Substitutions in a nanobody modelled against a Paenibacillus VOC family protein

The target was a VOC family protein from Paenibacillus, or possibly one domain of it. Its binding site combined hydrophobic strand and loop residues with a helical stretch bearing two arginines. The binder was a 121-residue nanobody (VHH), numbered sequentially rather than by an antibody scheme. All structures and binding effects described here were computed; none was measured.

Target sequence: MEFHHIGMAVNNIKQYYNNYLMLFGFNEITPIKILESQKVKIAYAINNQGVKIELIEALDETSPAYNVLRRRNGGLYHLGFTTPELLKDIEMLKQIGFRVVSLGEDVAFLLAPTMELYELVED

Starting nanobody sequence: QVQLQESGGGLVQPGGSLRLSCAASGRLPSDAVASWFRQAPGKEREFVAVAIWILDIIFYADSVQGRFTVSRDDAKNTVYLQMNSLKPEDTAVYYCAILIRVNNVTWLEYWGQGTQVTVSA

Structure prediction before any mutation:
């Protein structure tokens, strides 16, 4: 597994990026992309070391990120990793107390025993 | 230890709404994970939604995204599934499931007996 990104729920992608992340060396931002399956807008803010922060804005109240924004006013949401063997890594993580909470074709979300959200993306 | 009772199912016309309830017999811990599943006749059980209350995160199946909403009432120890814009393909027995962490590697999984939802003209 390889580290890929830190997911962060924000009220407005452009505003958060311009007001805060640019000040901390995140000088590149990808175009905003709509992910209809999760009802979110996303963009990656990237620093000169290749660290990616995934900025996630909920489109409406049906988004998984909506309650993070409404109840906590946003914040760090999940850690994202890539894996060449998604199903194998899922089985190993389950043995140490991770619980699968969402499973797609190439993506899984898992809940750690310490209650942190992890995303695995098959590459 | 924990008993779950679903209610609120019934017969509804396409485009209608229903609210399912899942009442727990005891207080649910703050780190409990609540899920809804459904099973149509002759089909495998299908994921509908999962709520991770301590994180304020809810995932929905693609087939219900935008139409169904999960909520809870802590005072009543009850989880809800609000189902709007119902379609015939939503016809199924709906099950509530609650996951409670025992330790860092073990989860207890509790299921209700199910409630029938039928969407028919």
């Amino acid at each position: 597994m390889e580290f890929h990104h830190i997911g962060m729920a924000v009220n407005n992608i452009k505003q958060y990026y311009n007001n805060y992340l640019m000040l901390f060396g995140f000088n590149e931002i990808t175009p905003i992309k709509i992910l209809e399956s999760q009802k979110v807008k996303i963009a990656y803010a990237i620093n000169n070391q290749g660290v990616k922060i995934e900025l996630i804005e909920a489109l409406d109240e049906t988004s998984p990120a909506y309650n993070v924004l409404r109840r906590r006013n946003g914040g760090l949401y999940h850690l994202g990793f890539t894996t060449p063997e998604l199903l194998k890594d899922i089985e190993m993580l389950k043995q140490i107390g991770f619980r699968v909470v969402s499973l797609g074709e190439d993506v899984a979300f898992l809940l750690a025993p310490t209650m942190e959200l992890y995303e695995l993306v098959e590459d | 230890q924990v008993q779950l009772q679903e209610s609120g199912g019934g017969l509804v016309q396409p485009g209608g709404s229903l609210r399912l309830s899942c009442a727990a017999s005891g207080r649910l811990p703050s780190d409990a994970v609540a899920s809804w599943f459904r099973q149509a006749p002759g089909k495998e059980r299908e994921f509908v939604a999962v709520a991770i209350w301590i994180l304020d995160i809810i995932f929905y199946a693609d087939s219900v995204q935008g139409r169904f909403t999960v909520s809870r009432d802590d005072a009543k120890n009850t989880v809800y599934l609000q189902m709007n814009s119902l379609k015939p393909e939503d016809t199924a027995v709906y099950y509530c499931a609650i996951l409670i962490r025992v330790n860092n590697v073990t989860w207890l999984e509790y299921w209700g007996q199910g409630t029938q939802v039928t969407v028919s003209a």

In the starting model, CDR2 residues V50, I52, I57 and F59 lay against a largely hydrophobic target surface that included P64, Y77, V101, F109, L111 and L117. Binder D56 formed salt bridges with target R71 and R72. From CDR3, L99, W107 and E109 gathered around target R99, while binder R101 reached target P113 and M115. Each variant was made from, and compared with, the best design up to that point, termed the working design.

(1) After N104D and V105T in CDR3, predicted affinity was about level with that of the working design. Binder residue 104 only grazed target I96, G97 and P113, whether as amide or acid. T105, similar in shape to valine, still rested on target I96. This edge of the interface appeared to tolerate added polarity, and the starting sequence remained the working design.

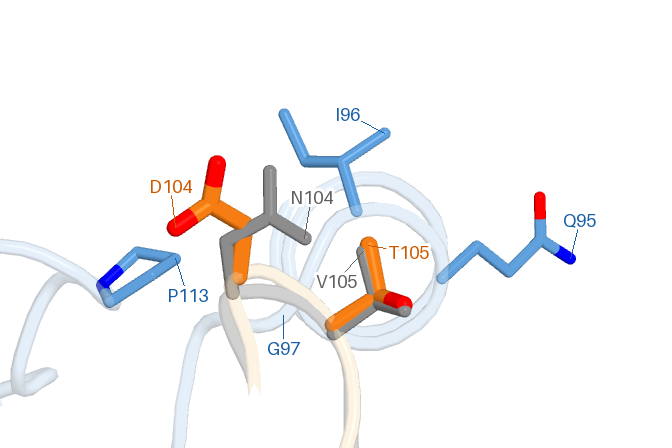
N104D and V105T near target Q95, I96, G97 and P113, with old side chains in gray, new ones in orange and target residues in blue. The close-ups each come from a single predicted structure, whose polar contacts are dashed; the text counts only contacts that most of the models share.

(2) For I54F, L55R and I57F in CDR2, the computed binding outlook was strongly negative. Previously, I54 had brushed target M115, L55 had made a backbone hydrogen bond to target R72, and I57 had lain against target Y77. The variant could not be placed reliably on the target. Two added rings may have crowded the loop, but no single substitution could be blamed, and none was kept.

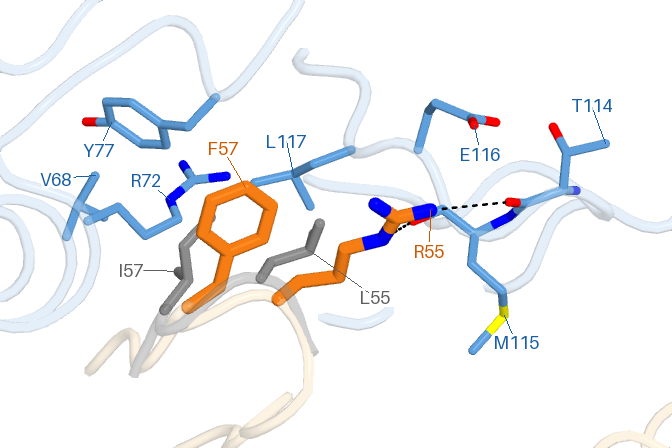
L55R and I57F with target V68, R72, Y77, M115 and E116.

(3) Comparison of L99W and V105T in CDR3 with the working design gave a better predicted result. Tryptophan lay against target R99, as leucine had, while T105 eased away from target I96. An indole offers a broad face to an arginine side chain, which may explain the gain. The near-neutral result of variant 1, which also contained V105T, pointed toward W99 without isolating it. Both substitutions entered the working design.

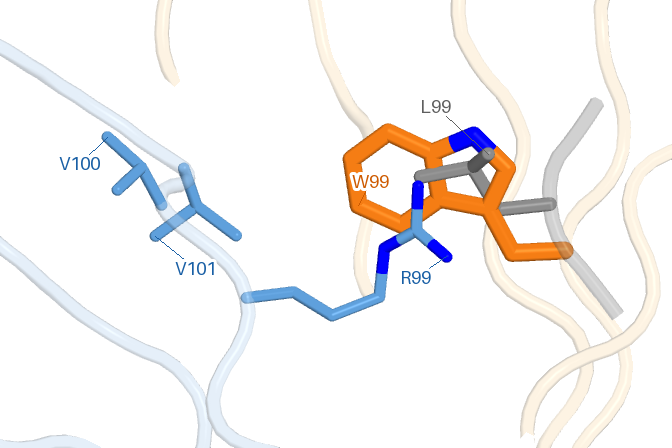
L99W beside target R99, V100 and V101.

(4) The V50D and L55Y variant was predicted to lose much of its affinity. These CDR2 substitutions replaced a valine resting on target V101 and the leucine whose backbone bonded to target R72, and no dependable binding arrangement emerged. Burying a carboxylate against valine would be costly, although the tyrosine might also have contributed. The pair was discarded.

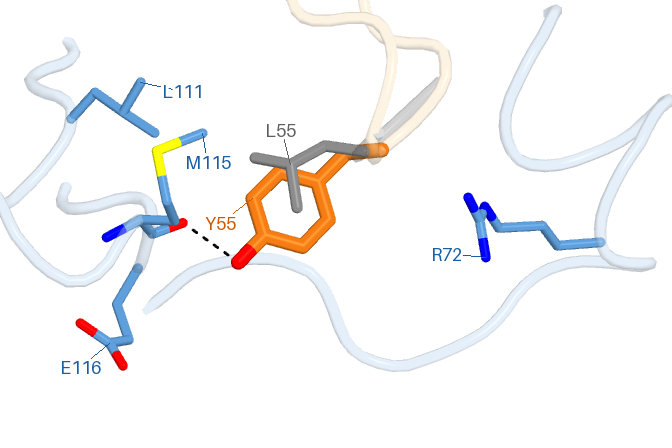
L55Y near target R72, L111, M115 and E116.

(5) After I54Y in CDR2 and W99Q in CDR3, modelled affinity fell sharply. Where I54 had only skirted target R72 and M115, Y54 packed against M115 and hydrogen-bonded to its backbone. Q99 still touched target R99. The contacts alone did not explain the decline, though losing the broad tryptophan face was a plausible cause. The working design was unchanged.

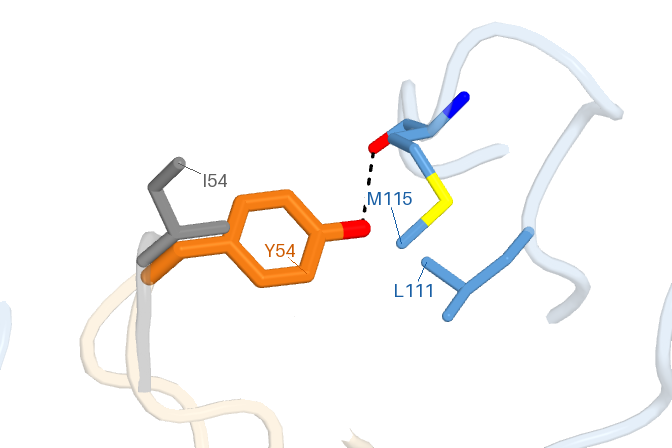
I54Y beside target L111 and M115.

(6) With W53P, L55F and F59A in CDR2, the predicted outlook for binding was far poorer, and the model found no convincing placement. W53 had lacked a steady target contact, whereas L55 had bonded through its backbone to target R72 and F59 had nestled among target P64, V101, S102, F109 and L117. Alanine could hardly fill that space, and proline may have distorted the loop. All three were dropped.

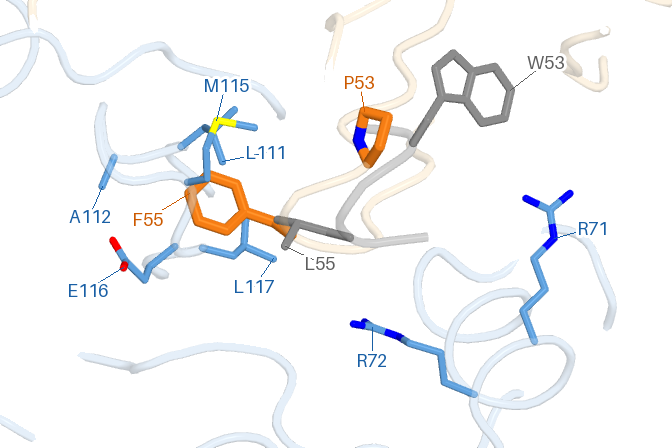
L55F and W53P, with the variant laid onto the earlier design's pose, near target R71, R72, L111, M115 and E116.

(7) Set against the working design, D31N in CDR1 with I52T and F59K in CDR2 was computed to be far worse. D31 had scarcely reached target M115, but I52 had covered target V101 and L111, and F59 had occupied the adjoining hydrophobic patch. The variant's position on the target was uncertain. A hydroxyl and a charged amine probably suited these nonpolar surfaces poorly, and the set was not retained.

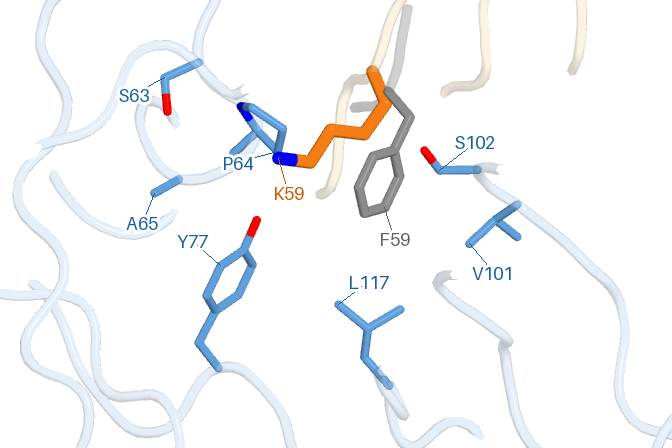
F59K, with the variant laid onto the earlier design's pose, among target P64, Y77, V101, S102 and L117.

(8) The variant carrying D31F and V33T in CDR1 was expected to bind much more weakly. F31 touched target M115 as lightly as aspartate had, and T33 kept valine's faint contact with target L111 but not with M115. Binder I54 and I57 gained packing on target M115 and P64, respectively, while L55 lost its backbone bond to target R72. These modest shifts did not readily account for so large a loss. Neither substitution was kept.

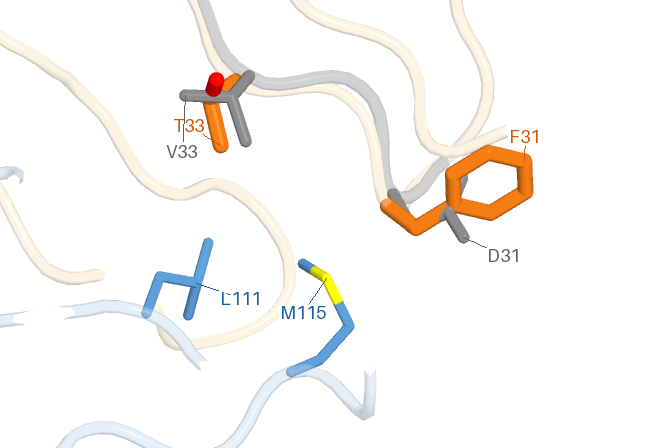
V33T and D31F near target L111 and M115.

(9) After L55R in CDR2 and R101P and L108I in CDR3, the binder showed a predicted gain in affinity. In place of leucine's backbone bond to target R72, R55 hydrogen-bonded to the backbones of target Y77 and M115 and formed a salt bridge with target E116. Arginine's reach and multiple donors plausibly suited this spot, although it had also been present in variant 2, with different partners. P101 gave up the former arginine's bond to the target P113 backbone, and residue 108 stayed clear of the target. Binder V33 and I54 settled onto target M115. All three substitutions joined the working design, their separate effects unresolved.

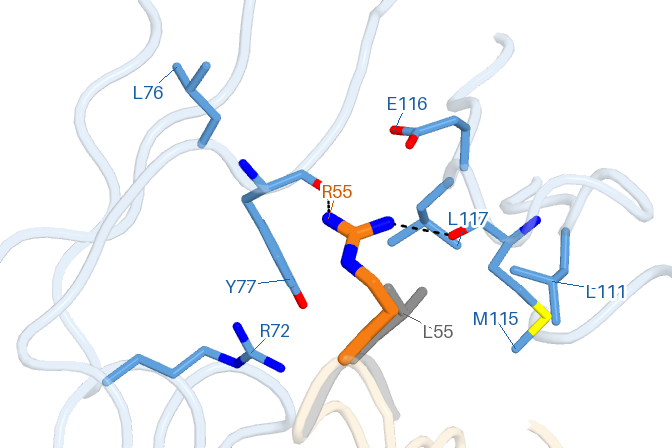
L55R among target R72, L76, Y77, M115 and E116.

(10) For V33F in CDR1 and W99E in CDR3, the modelled outlook was markedly unfavorable. F33 moved from valine's contact with target M115 onto target R99, V101 and L111, and E99 replaced tryptophan packing with a salt bridge to target R99. However, binder W107 lost its hold on target G97 and L111, and binder R55 approached the like-charged target R72. The new contacts apparently failed to offset these disturbances, and the working design stood.

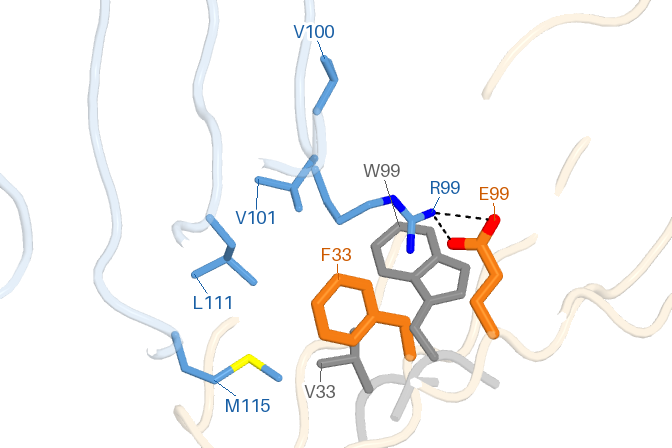
V33F and W99E with target R99, V101, L111 and M115.

(11) Comparison of I57V in CDR2, together with P101I and T106Y in CDR3, indicated roughly equivalent predicted binding. V57 kept target Y77 and exchanged target V68 for P64 and L117. I101 packed against target P113, which proline had only brushed, while Y106 lost threonine's slight contact there. Binder R55 lost its bond to target Y77. Gains and losses seemed to balance, and the substitutions were not adopted.

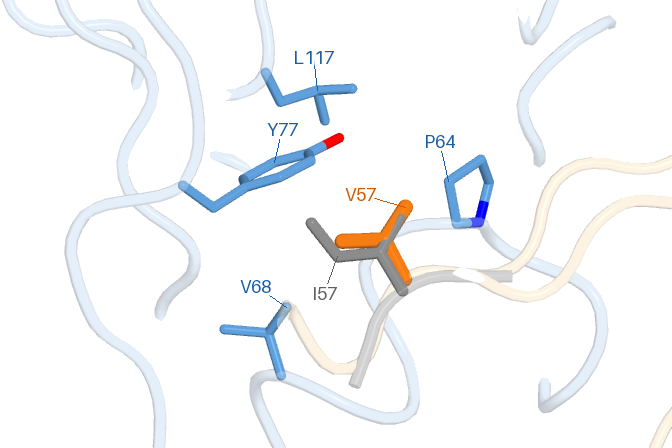
I57V among target P64, V68, Y77 and L117.

(12) The variant with D31S in CDR1 and D56N in CDR2 was predicted to lose affinity. Residue 31 remained at the fringe of target M115. N56 preserved the backbone hydrogen bond with target V68 but, being neutral, lost the salt bridges to target R71 and R72. Binder R55 also came close to R72, and binder I54 lost its backbone bond to that residue. Removal of the negative charge was the likeliest cause, and the pair was set aside.

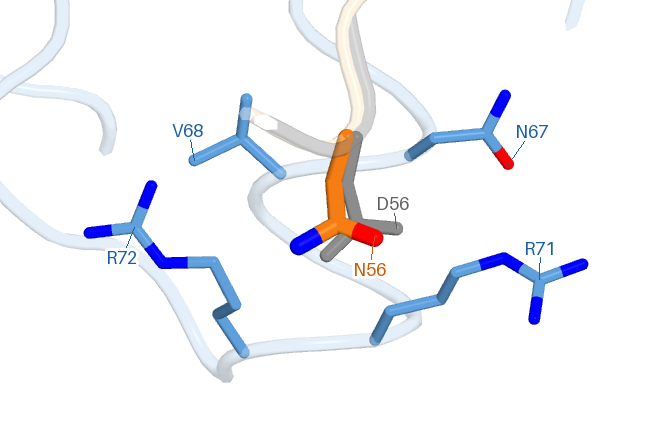
D56N with target N67, V68, R71 and R72.

(13) After I58N and F59Y in CDR2, computed affinity dropped steeply. N58, like isoleucine, made only glancing contact with target P64 and N67. Y59 retained all of phenylalanine's partners, though binder V33 left target M115. The contacts offered little explanation; the added hydroxyl may have been unwelcome in a mostly nonpolar patch, or I58 may have supported the loop. The working design was retained.

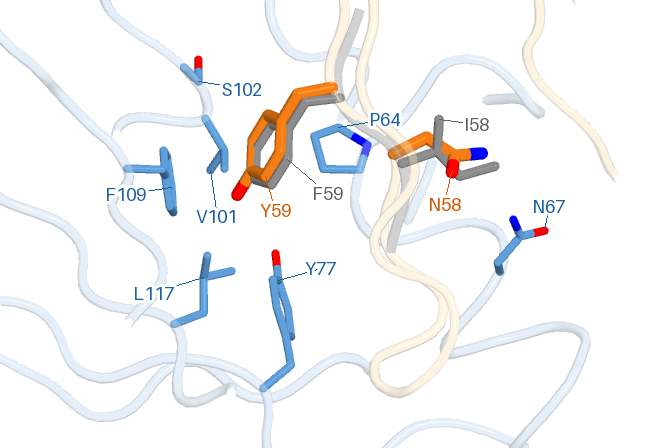
F59Y and I58N near target P64, N67, V101, F109 and L117.

(14) With D56Q and F59Y in CDR2, the binding forecast was strongly negative, and no trustworthy complex was obtained. Glutamine removed the charge that had paired with target R71 and R72, while tyrosine put a hydroxyl on the ring that had packed against target V101, F109 and L117. The result agreed with variants 12 and 13 but did not separate the two effects. Neither substitution was carried forward.

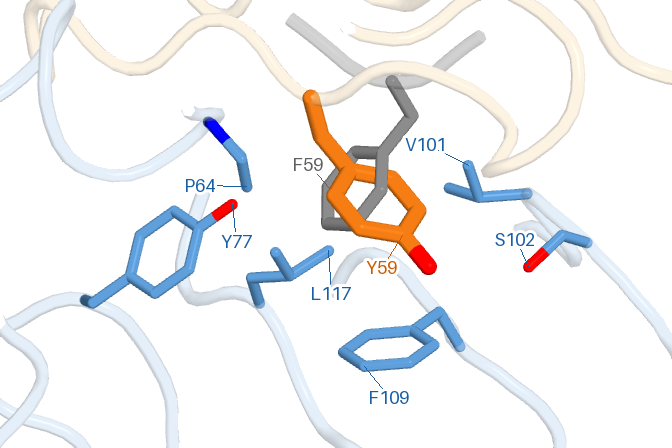
F59Y among target P64, Y77, V101, F109 and L117.

(15) Relative to the working design, D31N in CDR1 with W53F in CDR2 was predicted to bind better. N31 packed against target M115, which aspartate had only grazed, perhaps because a neutral amide sits more easily beside methionine. Residue 53 had no steady target contact before or after, so any effect was probably indirect. Binder P101 and T105 closed onto target P113 and I96, respectively, although R55 lost its salt bridge with target E116. The pair entered the working design together.

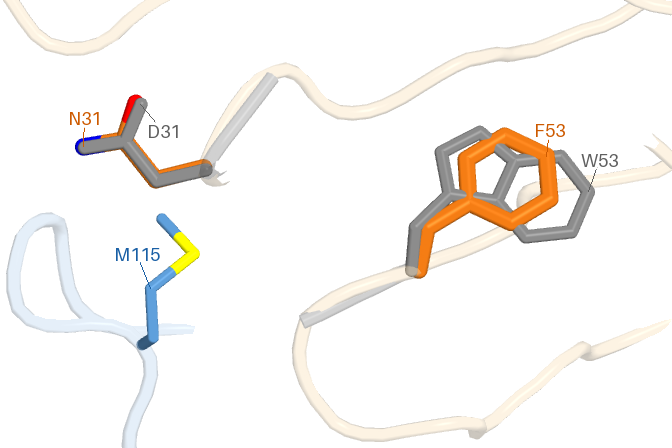
D31N and W53F with target M115.

(16) The variant bearing I52E in CDR2 and W107Y in CDR3 was modelled to suffer a large loss of affinity, with no well-defined fit to the target. I52 had rested on target L111. W107 had hydrogen-bonded to the target G97 backbone and spanned target R99, L111, P113 and M115. A charge beside leucine, a smaller ring, or both could have undone this packing. The substitutions were rejected.

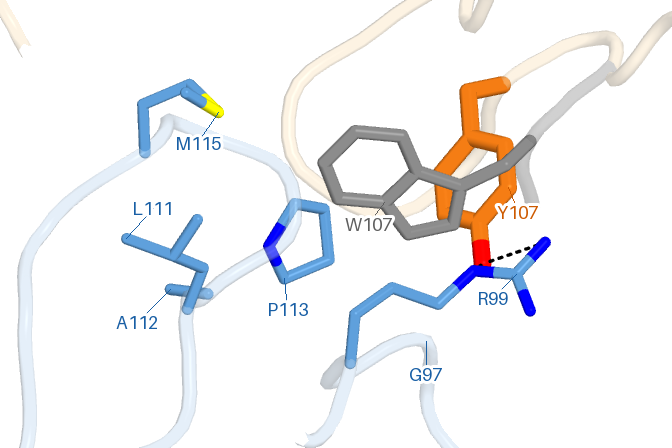
W107Y among target G97, R99, L111, P113 and M115.

The best design overall was variant 15, carrying D31N, W53F, L55R, L99W, R101P, V105T and L108I. It was predicted to bind far better than the starting nanobody, and its interface was modelled with confidence.

Final nanobody sequence: QVQLQESGGGLVQPGGSLRLSCAASGRLPSNAVASWFRQAPGKEREFVAVAIFIRDIIFYADSVQGRFTVSRDDAKNTVYLQMNSLKPEDTAVYYCAIWIPVNNTTWIEYWGQGTQVTVSA

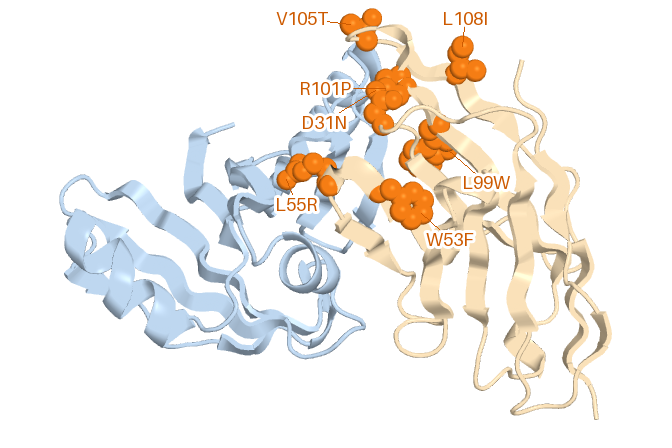
The final complex, with the target in pale blue, the binder in pale orange and side chains differing from the start as orange spheres.

Because substitutions were made in groups, preferences at single positions remained inferences. The predictions favored a hydrophobic CDR2 core: phenylalanine at binder position 59 against target P64, V101, F109 and L117, with aliphatic side chains at 50, 52 and 57. Beside it, they favored aspartate at 56 for target R71 and R72, and arginine at 55 to donate hydrogen bonds to the target backbone at L76, Y77 and M115. In CDR3, they favored tryptophans at 99 and 107 around target R99, with binder E109, which was never varied, supplying a salt bridge. Target M115 was best served by modestly sized, neutral neighbors such as binder N31, V33 and I54, while binder positions 101 and 104–106 appeared more tolerant. The changes to avoid, on these predictions, were polar or charged groups at 50, 52, 59 or 99, loss of the charge at 56, and aromatic rings at 33, 54 or 55.